Side-chain swaps in a minibinder for YhcF

A phenylalanine on a helix of the target meets leucines from two different helices of the starting binder. That target is YhcF, an uncharacterized HTH-type transcriptional regulator from Bacillus subtilis, and the design is a 68-residue minibinder. Every structure and outcome here comes from computation, and none was measured in an experiment.

Target sequence: MDNQFQSSKPIYLQIADQIFYRLVRKELLPGDKLPSVREMAIQTKVNPNTIQRTYSEMERLGIVETRRGQGTFIAEKAEIVDELKDKLTREVLEGFVKQMKELGLTKEEMLEGIKTFTEGG

Starting binder: SSPAARVLMEELRRAFRYYLLIHFPDPERRAAALGVEPGEEGVEPSEEERREAAERLARLLEEVLAEQ

The two are predicted to dock like this:
Amino acid sequence: MDNQFQSSKPIYLQIADQIFYRLVRKELLPGDKLPSVREMAIQTKVNPNTIQRTYSEMERLGIVETRRGQGTFIAEKAEIVDELKDKLTREVLEGFVKQMKELGLTKEEMLEGIKTFTEGG
Amino acid sequence: SSPAARVLMEELRRAFRYYLLIHFPDPERRAAALGVEPGEEGVEPSEEERREAAERLARLLEEVLAEQ
């Protein structure tokens, strides 16, 4: 029973998921403008400070860029979808590791479980 | 197997499910979660792609653990 964990996805990941999905569907393209921080906050019902932090994180990773006076845009790179996939993946994995450590599992226990998962199935 | 081992395997399966959704987006499932309409891109990963994805996930987890 995993319902408690399904609803705990960090809000910034949910926003990044929406951007990722639109890029995959070609509803957003490299170079396209994202909604402003205010517009995205209204659309998602998320605090604007959280949106700003999400956009800043994505800019640090090279996924978006801020053009002064014009807003935030998807970076113009061929591999942008793959980069966003990597970022989303890493955040989920870091969350998994953090949760397992909070439950008291050691690195060695996690590595053994990972090996079992890939080999036995 | 210990209760900790069971939790670990359960959470690994959950992380793998999210990994598959990111790398092989299910339009209906993601559209529902995101509040948008699905498109015609409903493609499930093949058995080979699932195996390769599990191997990639394991490598990424090992990298995250090594960075502690």

The phenylalanine is the target's Phe96. With Leu93, Met100, Met110, Ile114 and Phe117, it forms a hydrophobic surface under binder helices 1 and 3. Each candidate carries one or more swaps and is compared with the template, the best design so far, beginning with the starting binder.

What happens on swapping binder Tyr19 to Gln, in helix 1?

Prediction: The candidate comes out behind, and Tyr19 stays. Tyrosine rests against target Thr89, and glutamine keeps that contact while adding a hydrogen bond. However, binder His23 loses its own hydrogen bond to Thr89, and binder Ile22 leaves target Leu88. The new bond may merely replace an old one, at a cost in packing.

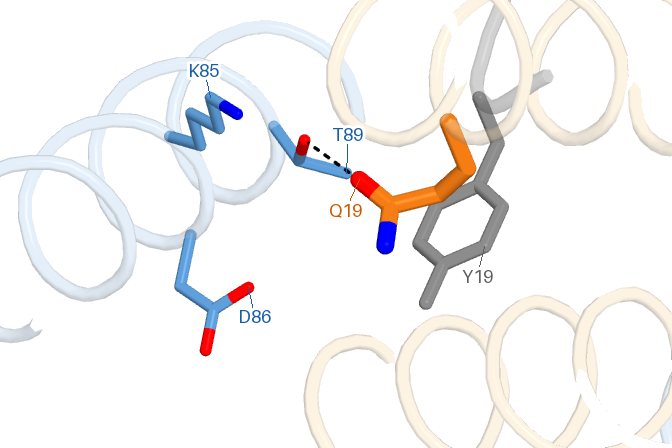
Tyr19 to Gln near target Lys85, Asp86 and Thr89, with the old side chain gray, the new one orange and target residues blue. Throughout, dashed lines are the polar contacts of just the one model drawn; the text follows the consensus of the predictions, so the two can differ.

How does the binder fare with His23 to Ser in helix 1, plus Ala31 to Met and Leu34 to Asn in helix 2?

Prediction: It finishes about level, so the template stands. The pose shifts, and Ser23 makes a backbone hydrogen bond with target Lys85, whereas histidine bonded to target Thr89. Met31 and Asn34 only graze target Lys26. Gains and losses elsewhere may cancel, but the three swaps cannot be judged separately.

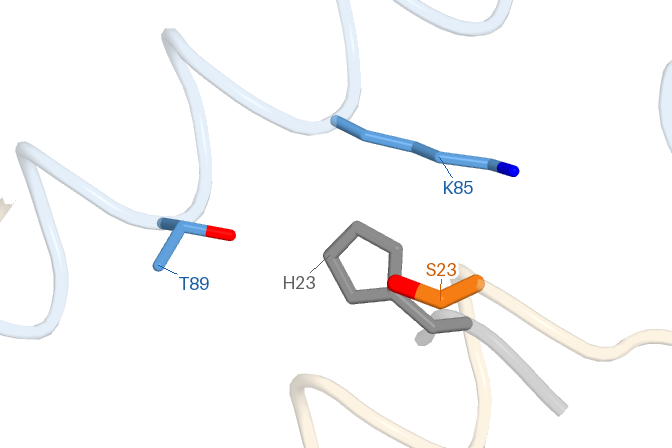
His23 to Ser, with target Lys85 and Thr89.

What follows from changing binder Glu11 to Gly, within helix 1?

Prediction: This candidate is predicted to bind more tightly and becomes the template. Glutamate lies against target Phe96 and Met100, while glycine hardly reaches them, and binder Val7 now settles on Met100. Glycine usually destabilizes a helix, and the salt bridge from binder Glu67 to target Arg90 disappears too. Taking a charge off a hydrophobic surface plausibly outweighs both costs.

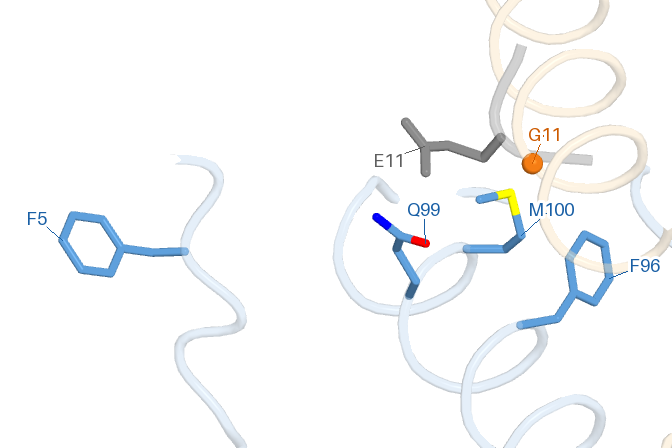
Glu11 to Gly, with target Phe5, Phe96, Gln99 and Met100.

One turn along, what does binder Arg14 to Tyr do?

Prediction: The swap is a predicted loss and is dropped. Arginine only brushes target Gln99, whereas tyrosine hydrogen-bonds to target Gln6. Elsewhere, binder Val7 leaves target Met100, and binder Arg29 approaches the likewise positive target Arg25. These changes may cost more than the bond returns.

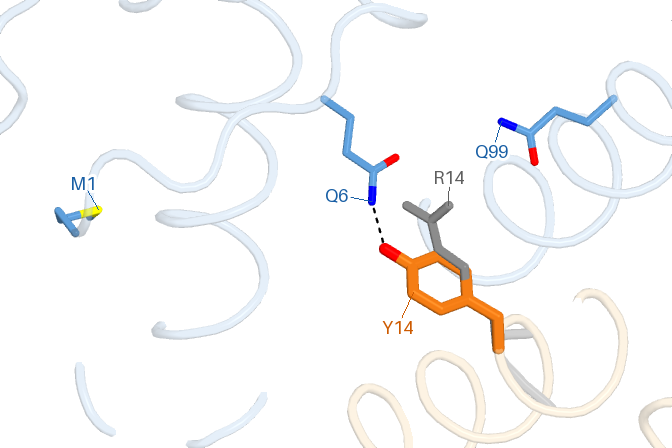
Arg14 to Tyr, with target Met1, Gln6 and Gln99.

How does the interface respond to binder Leu8 to Phe, early in helix 1?

Prediction: The candidate is predicted to bind more weakly, so Leu8 remains. Both side chains touch target Phe96, Met100, Leu105, Met110 and Gly113, but binder Tyr18 and Ile22 now lose contact with target Tyr21. The larger, rigid ring may fit the pocket only by nudging the rest of the helix.

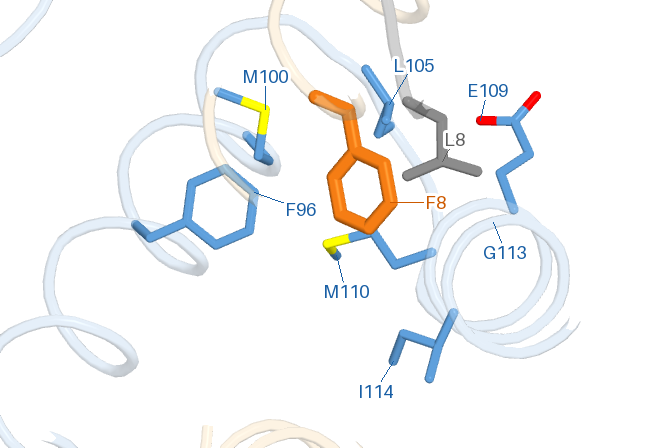
Leu8 to Phe among target residues including Phe96, Met100, Leu105 and Met110.

What about binder Leu65 to Phe, near the end of helix 3?

Prediction: A large predicted loss results, and the template is kept. Leucine nestles among target Val97, Lys107, Met110 and Leu111, with a backbone hydrogen bond to Lys107. The phenylalanine candidate cannot be placed reliably on the target, so its contacts are unknown. A ring too bulky for the space is one possible reason.

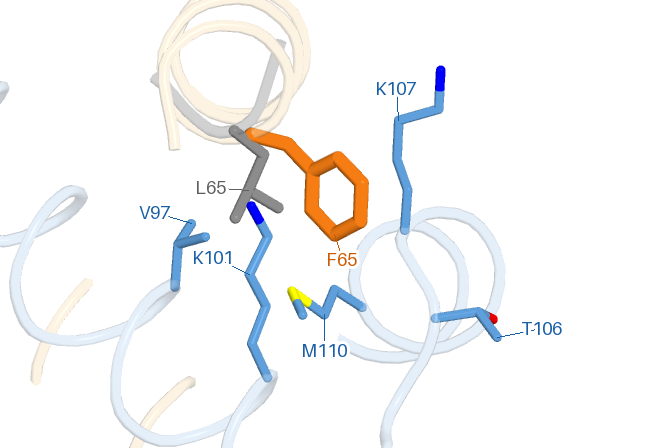
Leu65 to Phe, with the old binder laid onto the new pose near target Val97, Lys107 and Met110.

In the loop after helix 1, what comes of binder Asp26 to Ser?

Prediction: There is a slight predicted gain, and Ser26 enters the template. Aspartate scarcely meets target Lys26. Serine lies against target Glu27 and forms a backbone-to-backbone hydrogen bond with target Arg25, to which binder Phe24 also gains a backbone bond. A small neutral residue probably sits more easily beside the acidic Glu27.

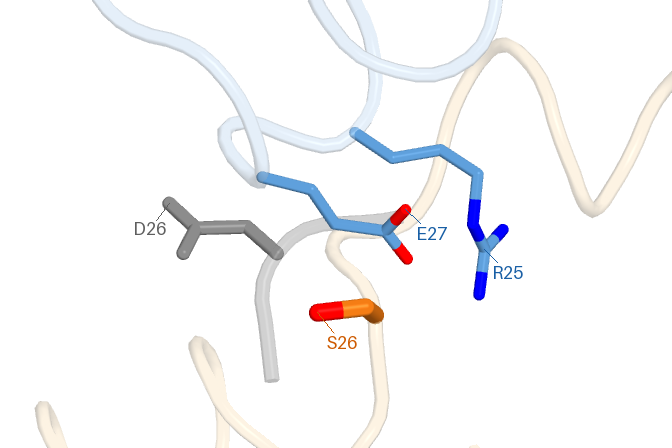
Asp26 to Ser, with the old binder laid onto the new pose beside target Arg25 and Glu27.

Where does binder Ala54 to Leu, in helix 3, leave the design?

Prediction: Modelled binding is about the same, and Ala54 stays. Leucine makes real contact with target Phe117 and Thr118, which alanine only skims. Meanwhile binder Leu21 leaves target Tyr21 and binder Phe24 loses its bond to target Arg25, perhaps offsetting the added packing.

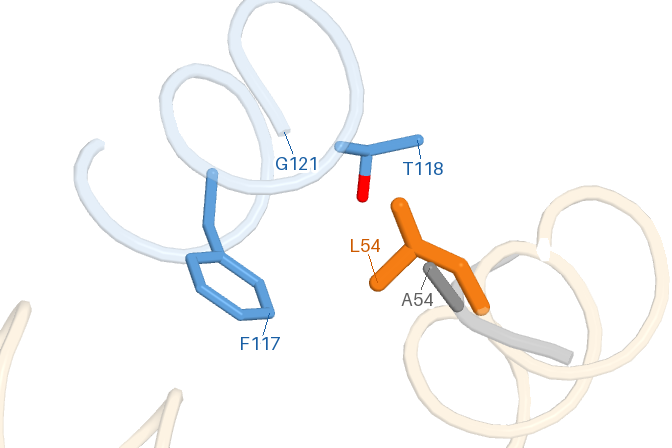
Ala54 to Leu, with target Phe117, Thr118 and Gly121.

What if the binder takes Phe16 to Leu in helix 1, with Ala58 to Asn and Leu65 to Ile in helix 3?

Prediction: The candidate comes out far behind and is set aside. Leu16 still touches target Phe117, Ile65 keeps leucine's partners, and Asn58 turns alanine's faint contacts into packing on target Ile114 and a hydrogen bond to target Thr118. Binder Leu8 does lose target Met110, but the contacts do not explain so large a drop, and no single swap can be blamed.

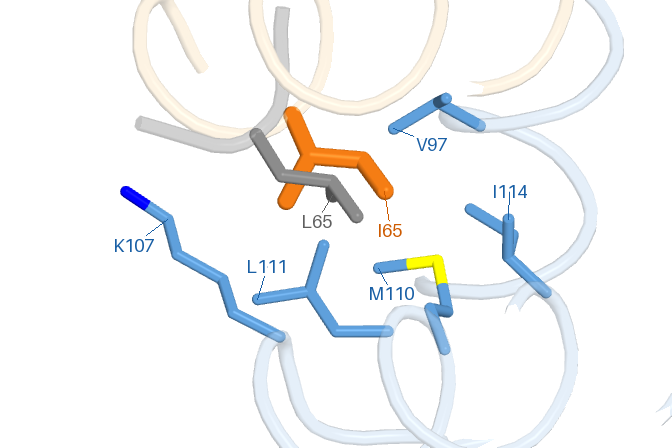
Leu65 to Ile, with target Val97, Lys107, Met110, Leu111 and Ile114.

What is the effect of binder Arg13 to Tyr, in helix 1?

Prediction: No clear change emerges, and the template holds. Tyrosine leans on target Phe117, which arginine hardly reaches, while binder Leu65 loses its packing against target Lys107. Binder Met9, Leu12 and Phe16 already surround Phe117, so further cover may add little.

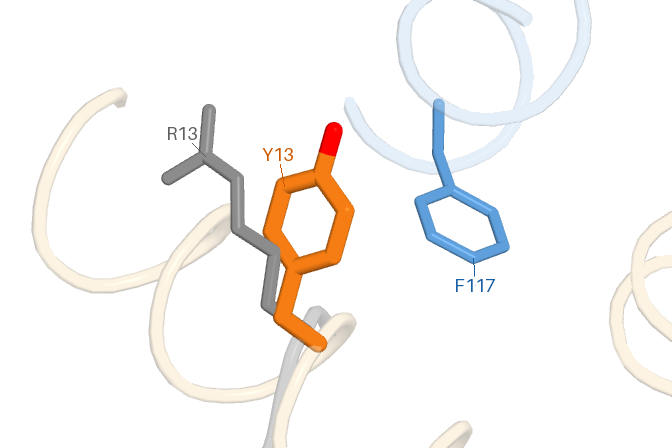
Arg13 to Tyr beside target Phe117.

And binder Ala15 to Leu, in the same helix?

Prediction: The two designs roughly tie, so Ala15 is retained. Leucine extends onto target Val92, Leu93 and Phe96, where alanine makes only glancing contact. The chemistry suits this surface, but binder Val7 leaves target Met100 and binder Leu65 loses its hydrogen bond to target Lys107, which may cancel any benefit.

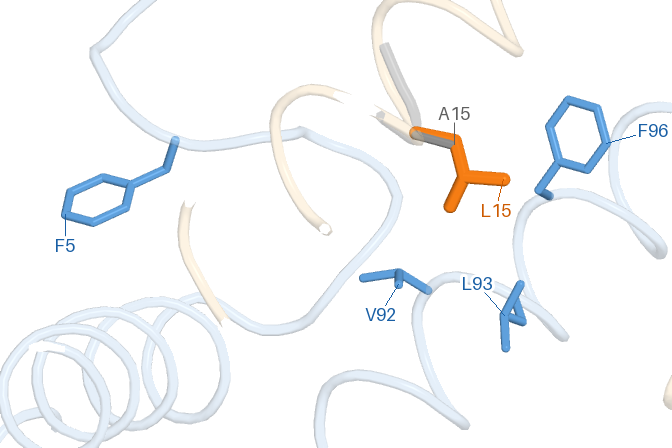
Ala15 to Leu, with target Phe5, Val92, Leu93 and Phe96.

How does the binder do with Ala33 to Glu in helix 2, plus Val64 to Tyr and Ala66 to Arg in helix 3?

Prediction: It comes out ahead, and all three swaps join the template. Position 33, previously without a steady partner, forms a salt bridge with target Lys26. Tyr64 keeps valine's contact with target Leu93 and spreads onto target Glu94 and Val97. Arg66, like alanine, only grazes target Lys107. The charge pair and broader packing are the likelier contributors, though neither is tested alone.

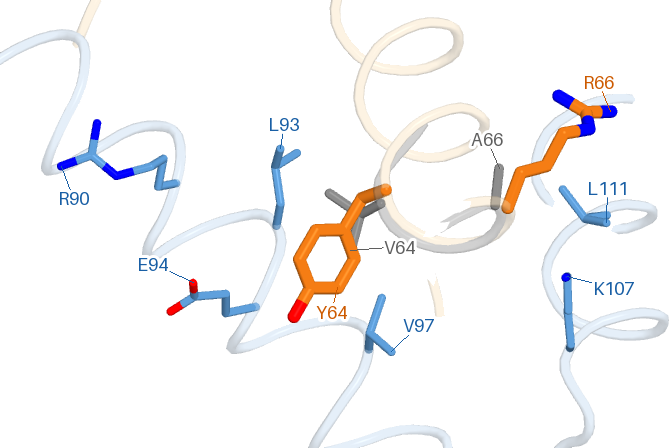
Val64 to Tyr and Ala66 to Arg, near target Leu93, Glu94, Val97 and Lys107.

Back in helix 1, what does binder Tyr18 to Gln bring?

Prediction: Computed binding barely moves, and Tyr18 stays. Tyrosine lies against target Tyr21, while glutamine contacts target Val92 instead. The position seems able to trade one partner for the other.

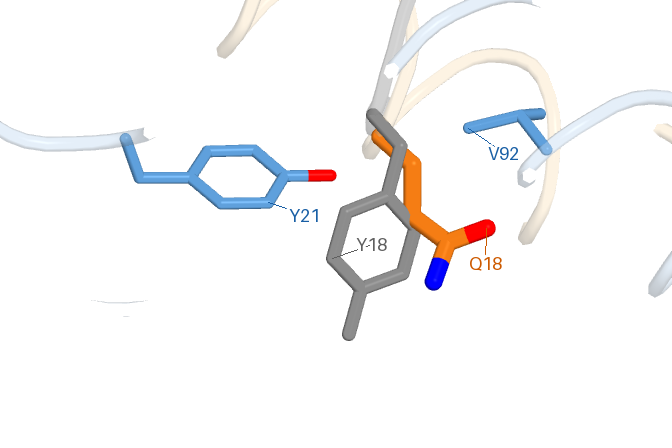
Tyr18 to Gln, with target Tyr21 and Val92.

How does Phe24 to Glu, in the binder's loop, turn out?

Prediction: The candidate is about even with the template and is not adopted. Phe24 engages target Arg25 through a backbone hydrogen bond. Glutamate offers an opposite charge, yet it only brushes Arg25 and forms no salt bridge. Neither side chain appears to contribute much here.

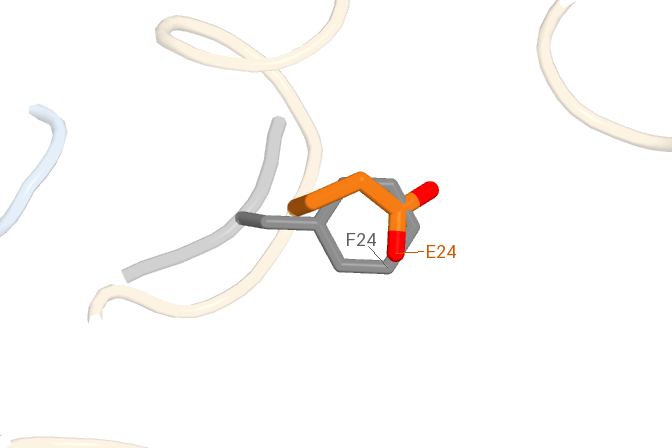
Phe24 to Glu, with no target residue close enough to be drawn.

What happens with binder Arg29 to Ala, in helix 2?

Prediction: The candidate is predicted to bind slightly more tightly and becomes the template. Arginine touches target Lys26, bringing positive charges together. Alanine keeps the contact without the charge, so relief of repulsion is the likely explanation.

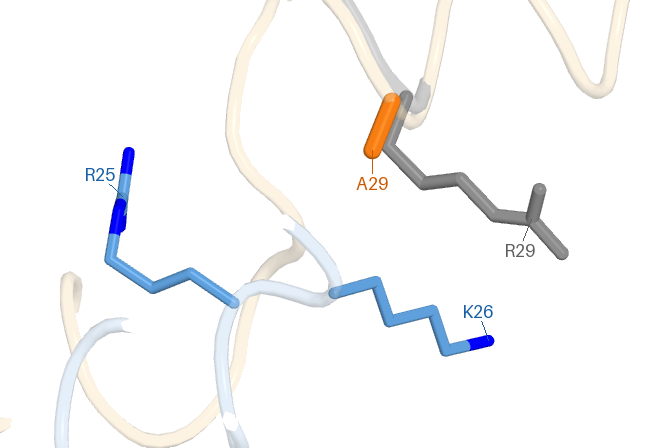
Arg29 to Ala, with target Arg25 and Lys26.

What results from binder Leu12 to Phe, in the middle of helix 1?

Prediction: The outcome is essentially unchanged, and Leu12 is kept. Leucine spans target Phe96, Gly113, Ile114 and Phe117, whereas phenylalanine retains only Phe117. Binder Arg14 gains hydrogen bonds to the backbone of target Met1 and Asp2, which may compensate, but the contacts do not clearly explain the tie.

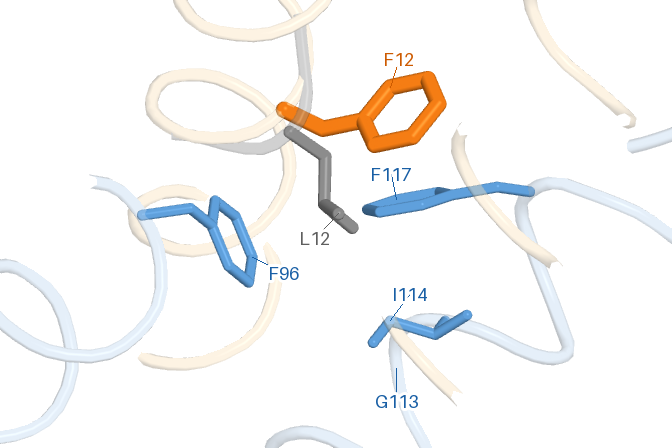
Leu12 to Phe, with target Phe96, Gly113, Ile114 and Phe117.

The best design overall carries Glu11 to Gly, Asp26 to Ser, Arg29 to Ala, Ala33 to Glu, Val64 to Tyr and Ala66 to Arg. It comes out far ahead of the starting binder in the prediction, with a confidently modelled interface.

Final binder: SSPAARVLMEGLRRAFRYYLLIHFPSPEARAAELGVEPGEEGVEPSEEERREAAERLARLLEEYLREQ

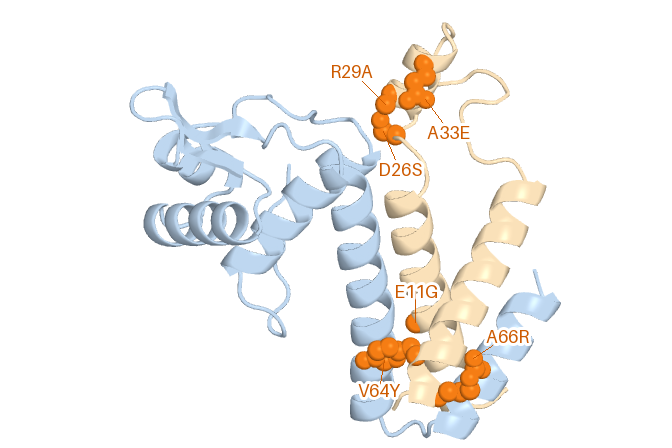
The whole final complex, with the target pale blue, the binder pale orange and side chains that differ from the start as orange spheres.

What, then, does YhcF want from a binder? The predictions favor a hydrophobic core in which binder Leu8, Met9, Leu12, Phe16, Leu61 and Leu65 cover the surface around target Phe96, Met110, Ile114 and Phe117. Leucine is preferred to phenylalanine at binder position 8 and especially at 65, while 12 tolerates either. Glycine is favored over glutamate at 11, and tyrosine over glutamine at 19, where it sits beside His23 on target Thr89.

Along target Arg25, Lys26 and Glu27, the predictions favor backbone hydrogen bonds and, slightly, small neutral residues at binder positions 26 and 29. Glutamate at 33 and tyrosine at 64 are supported only as a set with arginine at 66. The things to avoid are charge against the hydrophobic patch, like charges side by side, and bulky rings at 8 and 65. Extra bulk at binder positions 13, 15 or 54 adds contact but brings no predicted gain.